# Reading a minibinder interface with ribosome-binding factor A

The starting design is a 65-residue minibinder that lays two helices and their connecting loop against a largely helical surface of its target, ribosome-binding factor A from an unclassified Helicobacter.

Starting design: SFRRDLRYARLVARWLREHPDRQEFAGGLIENLQANADALEDPDEARELREAVREARRVYEEARQ

Target: MQKNEIIKQKQEAFLQESLSLALASLSDIRINSLTITKVEVSRGKQDVKIYLDKLGIDNEREVLDALKRARNILKEYILNVTGWYAPPKLNFIIDDGLEAQNRLDEIFKQIHKDEKKD

On the binder's first helix, Y8, L11 and W15 cover target F14, E17, S18, S20, L21 and A24, while binder R14 pairs with target E17 and binder R4 reaches target N32 and S33. The binder's loop meets target F14, Y77, N80 and V81. From its second helix, F25 and L29 converge on target L21, and binder N32 hydrogen-bonds to the backbone of target A24, S25 and L26.

Every structure and outcome here is computed; nothing is measured. Each variant is compared with its parent, the best design so far.

## 1. R22Y

Q: What follows from R22Y in the binder's loop?

A: The variant ranks about level with the parent, which is retained. Arginine lies against target F14 and V81 and hydrogen-bonds to the latter's backbone. The tyrosine variant cannot be placed reliably, so contacts do not explain the tie.

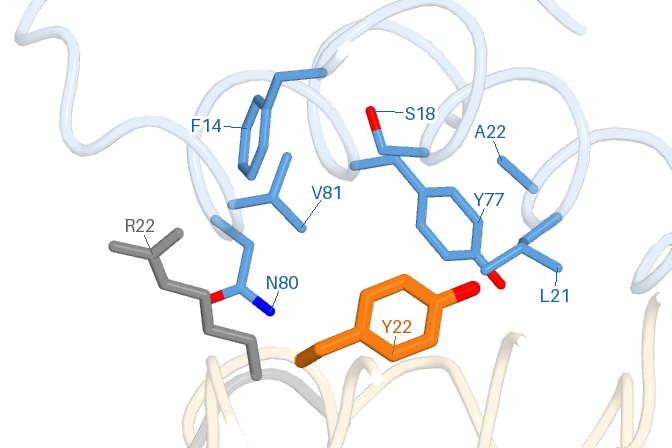
R22Y, with the old side chain gray, the new one orange, and target residues including F14, Y77 and V81 blue. Throughout, dashed lines are the polar contacts of just the one model drawn; the description keeps to bonds found in a majority of the models.

## 2. R22M

Q: How does R22M, a flexible but uncharged replacement, fare?

A: It ranks worse. Methionine keeps a long side chain but gives up arginine's positive, polar tip. That loss may matter near target V81, though the variant's binding geometry is uncertain.

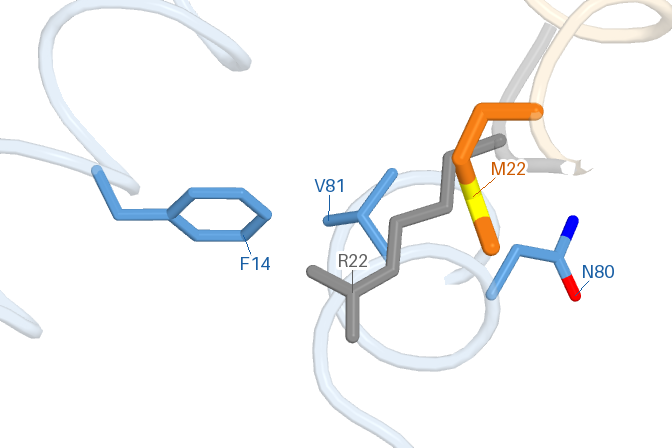
R22M laid onto the parent's pose, beside target F14, N80 and V81.

## 3. F25H

Q: What does F25H do on the binder's second helix?

A: Computed binding goes down. Phenylalanine sits among target L21, A22 and Y77, a largely nonpolar patch that probably suits a smaller, more polar ring less well. No dependable pose shows where histidine goes.

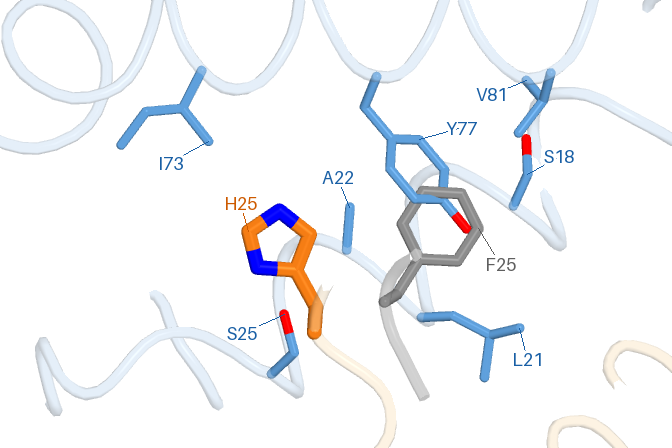
F25H among target residues including L21, A22 and Y77.

## 4. E24V

Q: E24V exchanges an acidic binder loop residue for a branched hydrocarbon. What happens?

A: The modelled interface improves greatly, and this variant becomes the parent. Valine touches target Y77 and N80 just as glutamate does, while binder W15 gains contact with target V81. A compact nonpolar group plausibly fits against the tyrosine ring without the cost of pulling a charge out of water.

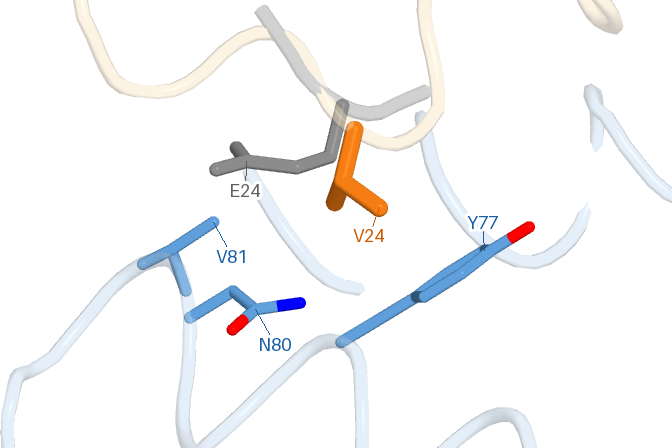
E24V next to target Y77, N80 and V81.

## 5. L29F

Q: With V24 in place, what is the effect of L29F on the binder's second helix?

A: It is predicted to be very harmful. Leucine fits against target L21, A24 and S25. A larger, rigid ring may crowd this stretch of target helix, but there is no trustworthy model of the bound variant to confirm it.

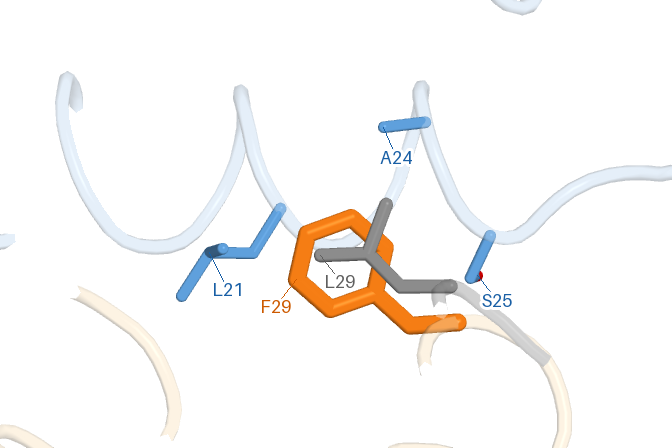
L29F facing target L21, A24 and S25.

## 6. R22Y

Q: How does R22Y behave now that the binder carries V24?

A: This time it ranks far worse. In this parent, arginine touches target V81 and hydrogen-bonds to its backbone; tyrosine instead spreads across target L21, Y77 and V81. Despite gains elsewhere, binder V24 loses target Y77 and binder F25 loses target L21. The ring seems to compete with its neighbors, which may cost more once valine is present.

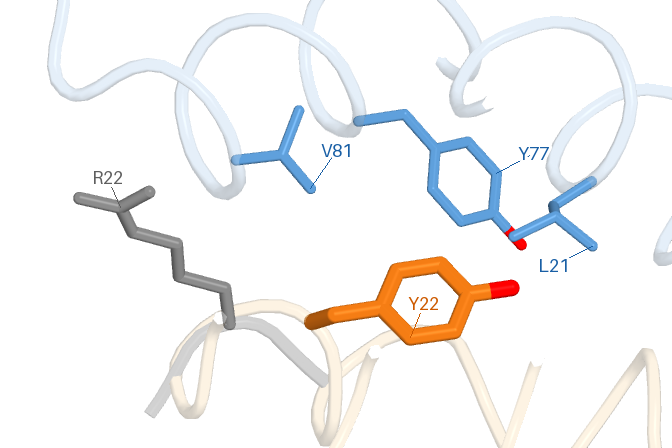
R22Y with the parent laid onto the new pose, near target L21, Y77 and V81.

## 7. H19L

Q: What comes of H19L in the binder's loop?

A: The variant underperforms in silico. Histidine only grazes target F14, and leucine finds no lasting partner. Binder R22 gains target N80 but loses its hydrogen bond to target V81, binder W15 also leaves that valine, and the salt bridge from binder R14 to target E17 disappears. The cost therefore looks indirect, perhaps through a shifted loop.

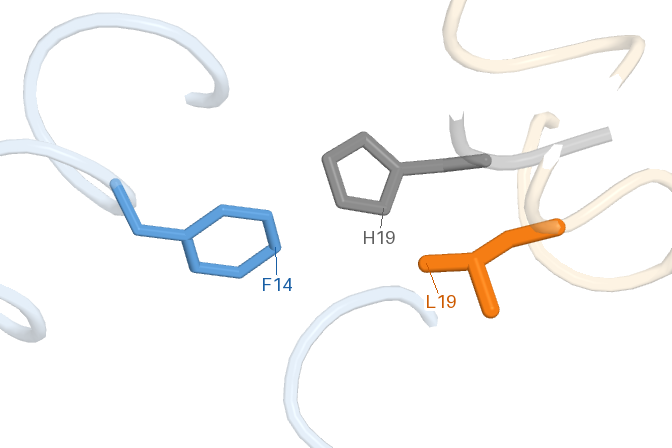
H19L alongside target F14.

## 8. L11W

Q: Where does L11W, on the binder's first helix, leave the design?

A: Computed binding goes down sharply. Leucine rests on target E17 and L21, both shared with binder W15. A second tryptophan may be too bulky for that space, although its placement is unresolved.

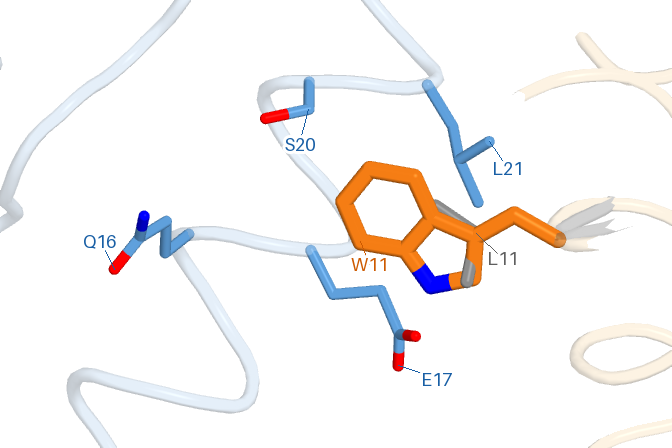
L11W superimposed on the parent's pose, with target Q16, E17, S20 and L21.

## 9. Y8S

Q: Y8S keeps a hydroxyl on the binder's first helix but removes the ring. What results?

A: The modelled interface deteriorates severely. Tyrosine covers target S20 and A24, whereas serine merely brushes target L21. Those small target residues probably leave room that takes a large side chain to fill.

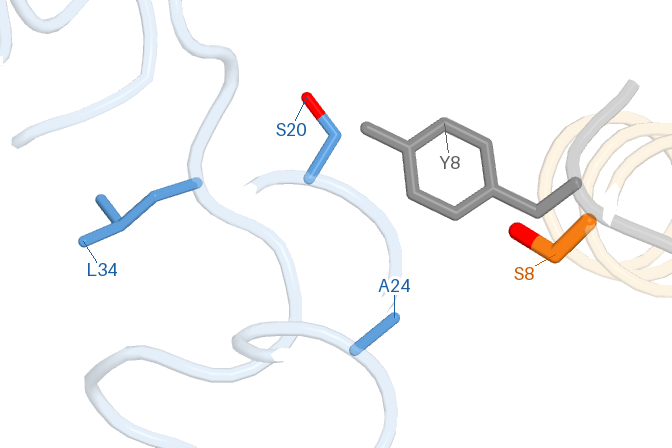
Y8S with target S20, A24 and L34.

## 10. R22F

Q: How does the binder respond to R22F, a ring with no hydroxyl?

A: It underperforms by a wide margin in silico. Phenylalanine abandons arginine's contacts with target V81 for target L21 and Y77. Binder V24 loses target Y77, and binder F25 loses target L21 and A22. The resemblance to tyrosine on this parent suggests that the ring itself displaces useful packing.

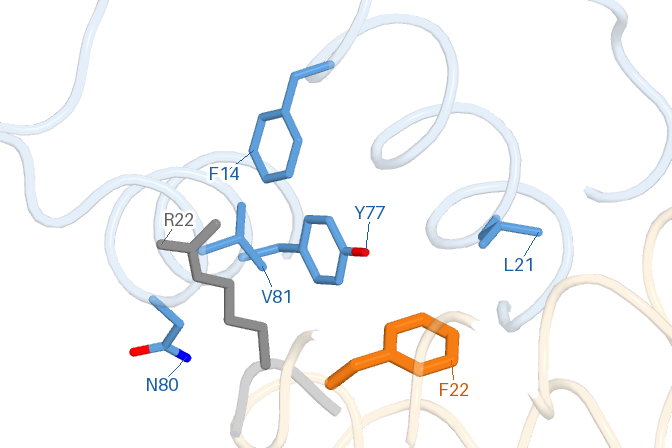
R22F amid target F14, L21, Y77, N80 and V81.

## 11. R4A

Q: What happens with R4A, near the binder's amino terminus?

A: The design ranks much worse. Arginine reaches target S33 in the parent, while alanine makes no persistent contact. Length or charge may help secure this end of the helix, but the lost contact hardly explains so large a drop.

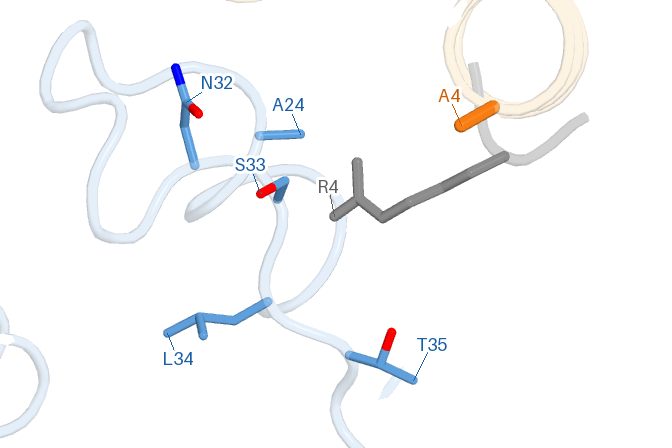
R4A near target residues including N32, S33 and L34.

## 12. L29M

Q: L29M gives the binder an unbranched nonpolar side chain. How does it compare?

A: Computed binding falls steeply. Leucine's packing against target L21, A24 and S25 gives way to a complex too uncertain to interpret. With phenylalanine also disfavored, the site appears to need leucine's shape as well as its hydrophobicity.

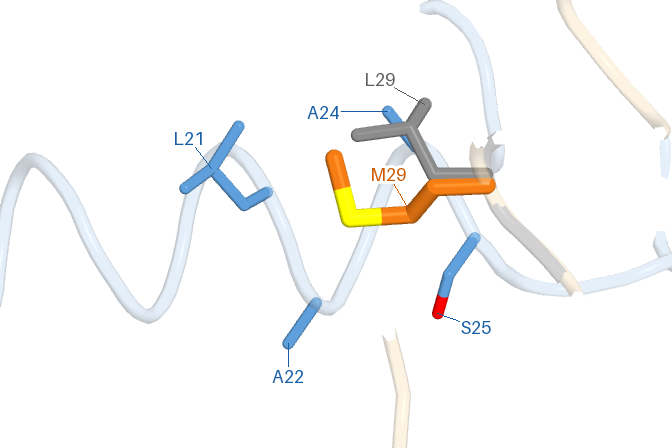
L29M overlaid on the parent's pose, by target L21, A22, A24 and S25.

## 13. W15Q

Q: What is the effect of W15Q on the binder's first helix?

A: The substitution is predicted to be highly harmful. Tryptophan spans target F14, E17, S18, L21 and V81, while glutamine offers only a hydrogen bond to target E17. Target L21 also loses binder F25, though it gains binder V12. The polar bond apparently cannot replace the indole's broad surface.

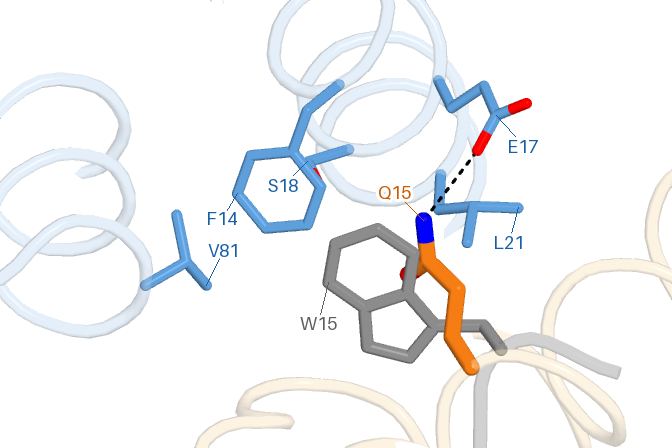
W15Q opposite target F14, E17, S18, L21 and V81.

## 14. R22K

Q: R22K swaps one basic residue for another in the binder's loop. What follows?

A: Computed binding goes up, and K22 joins V24 in the parent. Lysine keeps contact with target V81 and adds target F14, but lacks arginine's hydrogen bond to the target backbone, so that bond seems dispensable. A slender, positively charged side chain may suit this position by packing along its stem while leaving its tip in water.

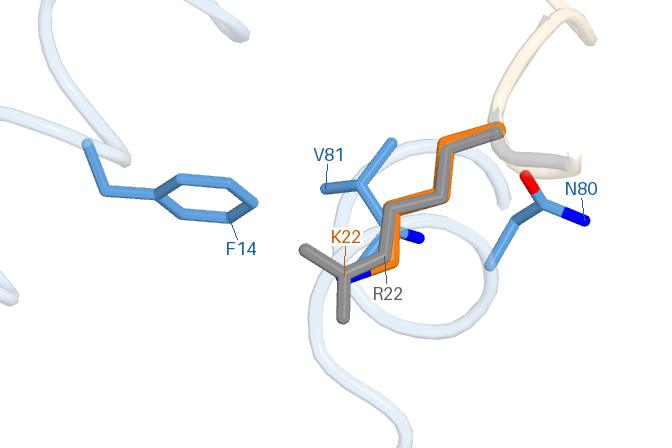
R22K beside target F14, N80 and V81.

## 15. Q23F

Q: What does Q23F do at the adjacent binder position?

A: It outperforms the parent in silico and is carried forward. Glutamine scarcely reaches target N80, whereas F23 lies against target F14 and V81 and hydrogen-bonds through its backbone to target N80. The backbone of binder D21 also bonds to target N80, binder R7 pairs with target E17, and binder Y8 gains target L21. Binder R4, R14 and H19 lose target S33, E17 and F14, respectively. Firmer anchoring of the loop probably outweighs those losses.

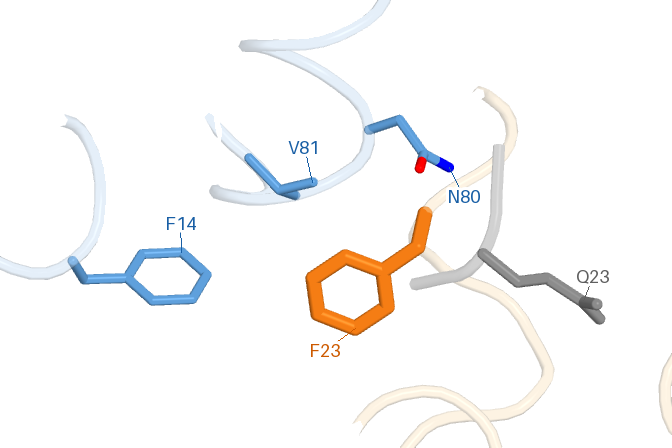
Q23F with target F14, N80 and V81.

## 16. F25H

Q: How does F25H fare next to the binder's remodelled loop?

A: The modelled interface deteriorates greatly. Phenylalanine now contacts target L21, A22, S25 and Y77, and histidine retains only the tyrosine. Binder R7 loses its salt bridge, binder D21 its backbone hydrogen bond, and binder F23 its contact with target F14. The phenyl ring may thus help seat the surrounding interface.

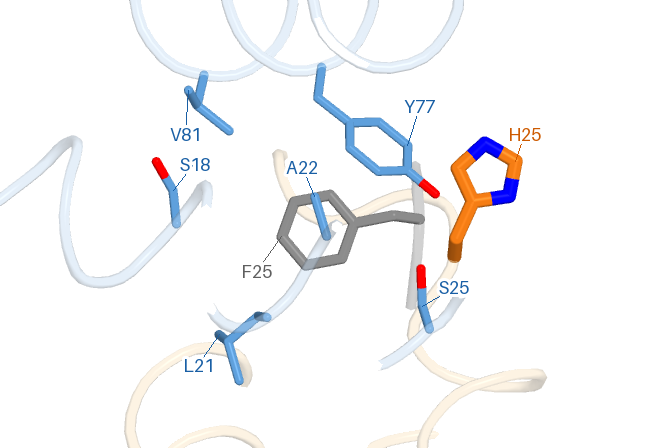
F25H with target residues including L21, A22, S25 and Y77.

## 17. F25L

Q: What about F25L, which makes the same binder position aliphatic?

A: It ranks far below the parent. Leucine holds target Y77 but misses target L21, A22 and S25. Binder R14 and K22 gain contacts, yet binder Y8 loses target L21 and binder W15 loses target F14 and E17. Hydrophobicity alone seems insufficient without phenylalanine's reach and flat face.

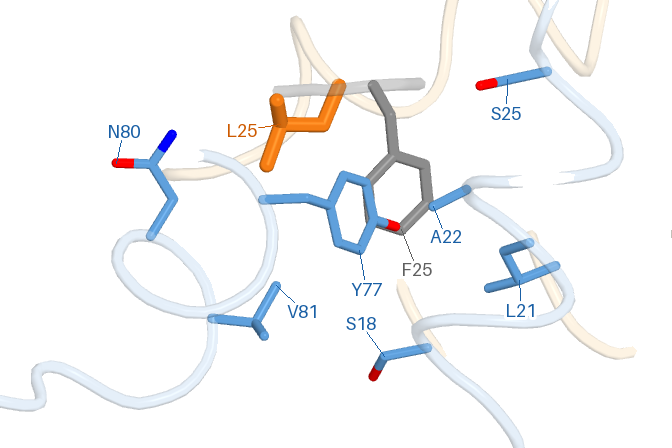
F25L among target residues including L21, A22, S25 and Y77.

## The final design and what the target wants

The best design is R22K+Q23F+E24V, which ranks far better than the start and has a confidently predicted interface.

Final sequence: SFRRDLRYARLVARWLREHPDKFVFAGGLIENLQANADALEDPDEARELREAVREARRVYEEARQ

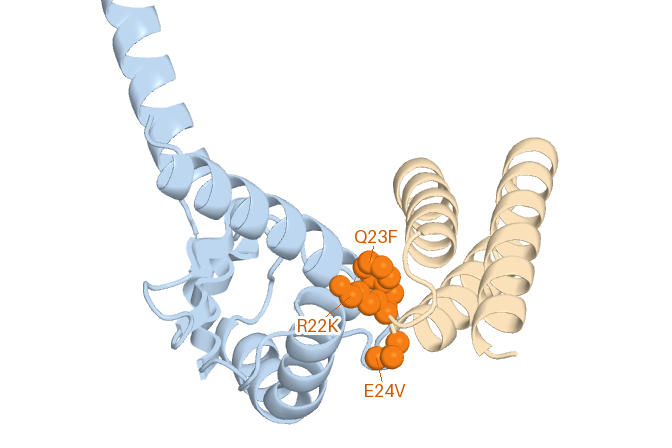
The whole final complex, with the target pale blue, the binder pale orange and the side chains changed by R22K+Q23F+E24V as orange spheres.

The predictions favor a closely fitted nonpolar cluster around target L21. On the binder, that means large aromatics at Y8 and W15, phenylalanine at 25 to bridge target L21 and Y77, and leucines at 11 and 29. Binder R7 adds a salt bridge to target E17 and binder N32 bonds to the target backbone, though neither is tested by substitution.

In the binder's loop, they favor a flexible positive residue at 22, an aromatic at 23 against target F14 and V81, and a small hydrophobic residue at 24 against target Y77, with the loop backbone hydrogen-bonding to target N80.

They disfavor shrinking the binder's aromatic anchors, enlarging L11, reshaping L29, and placing methionine or, alongside V24, a ring at 22. Binder R4A and H19L are also predicted to be harmful on the parent tested, so sparse contacts do not make a position free to change.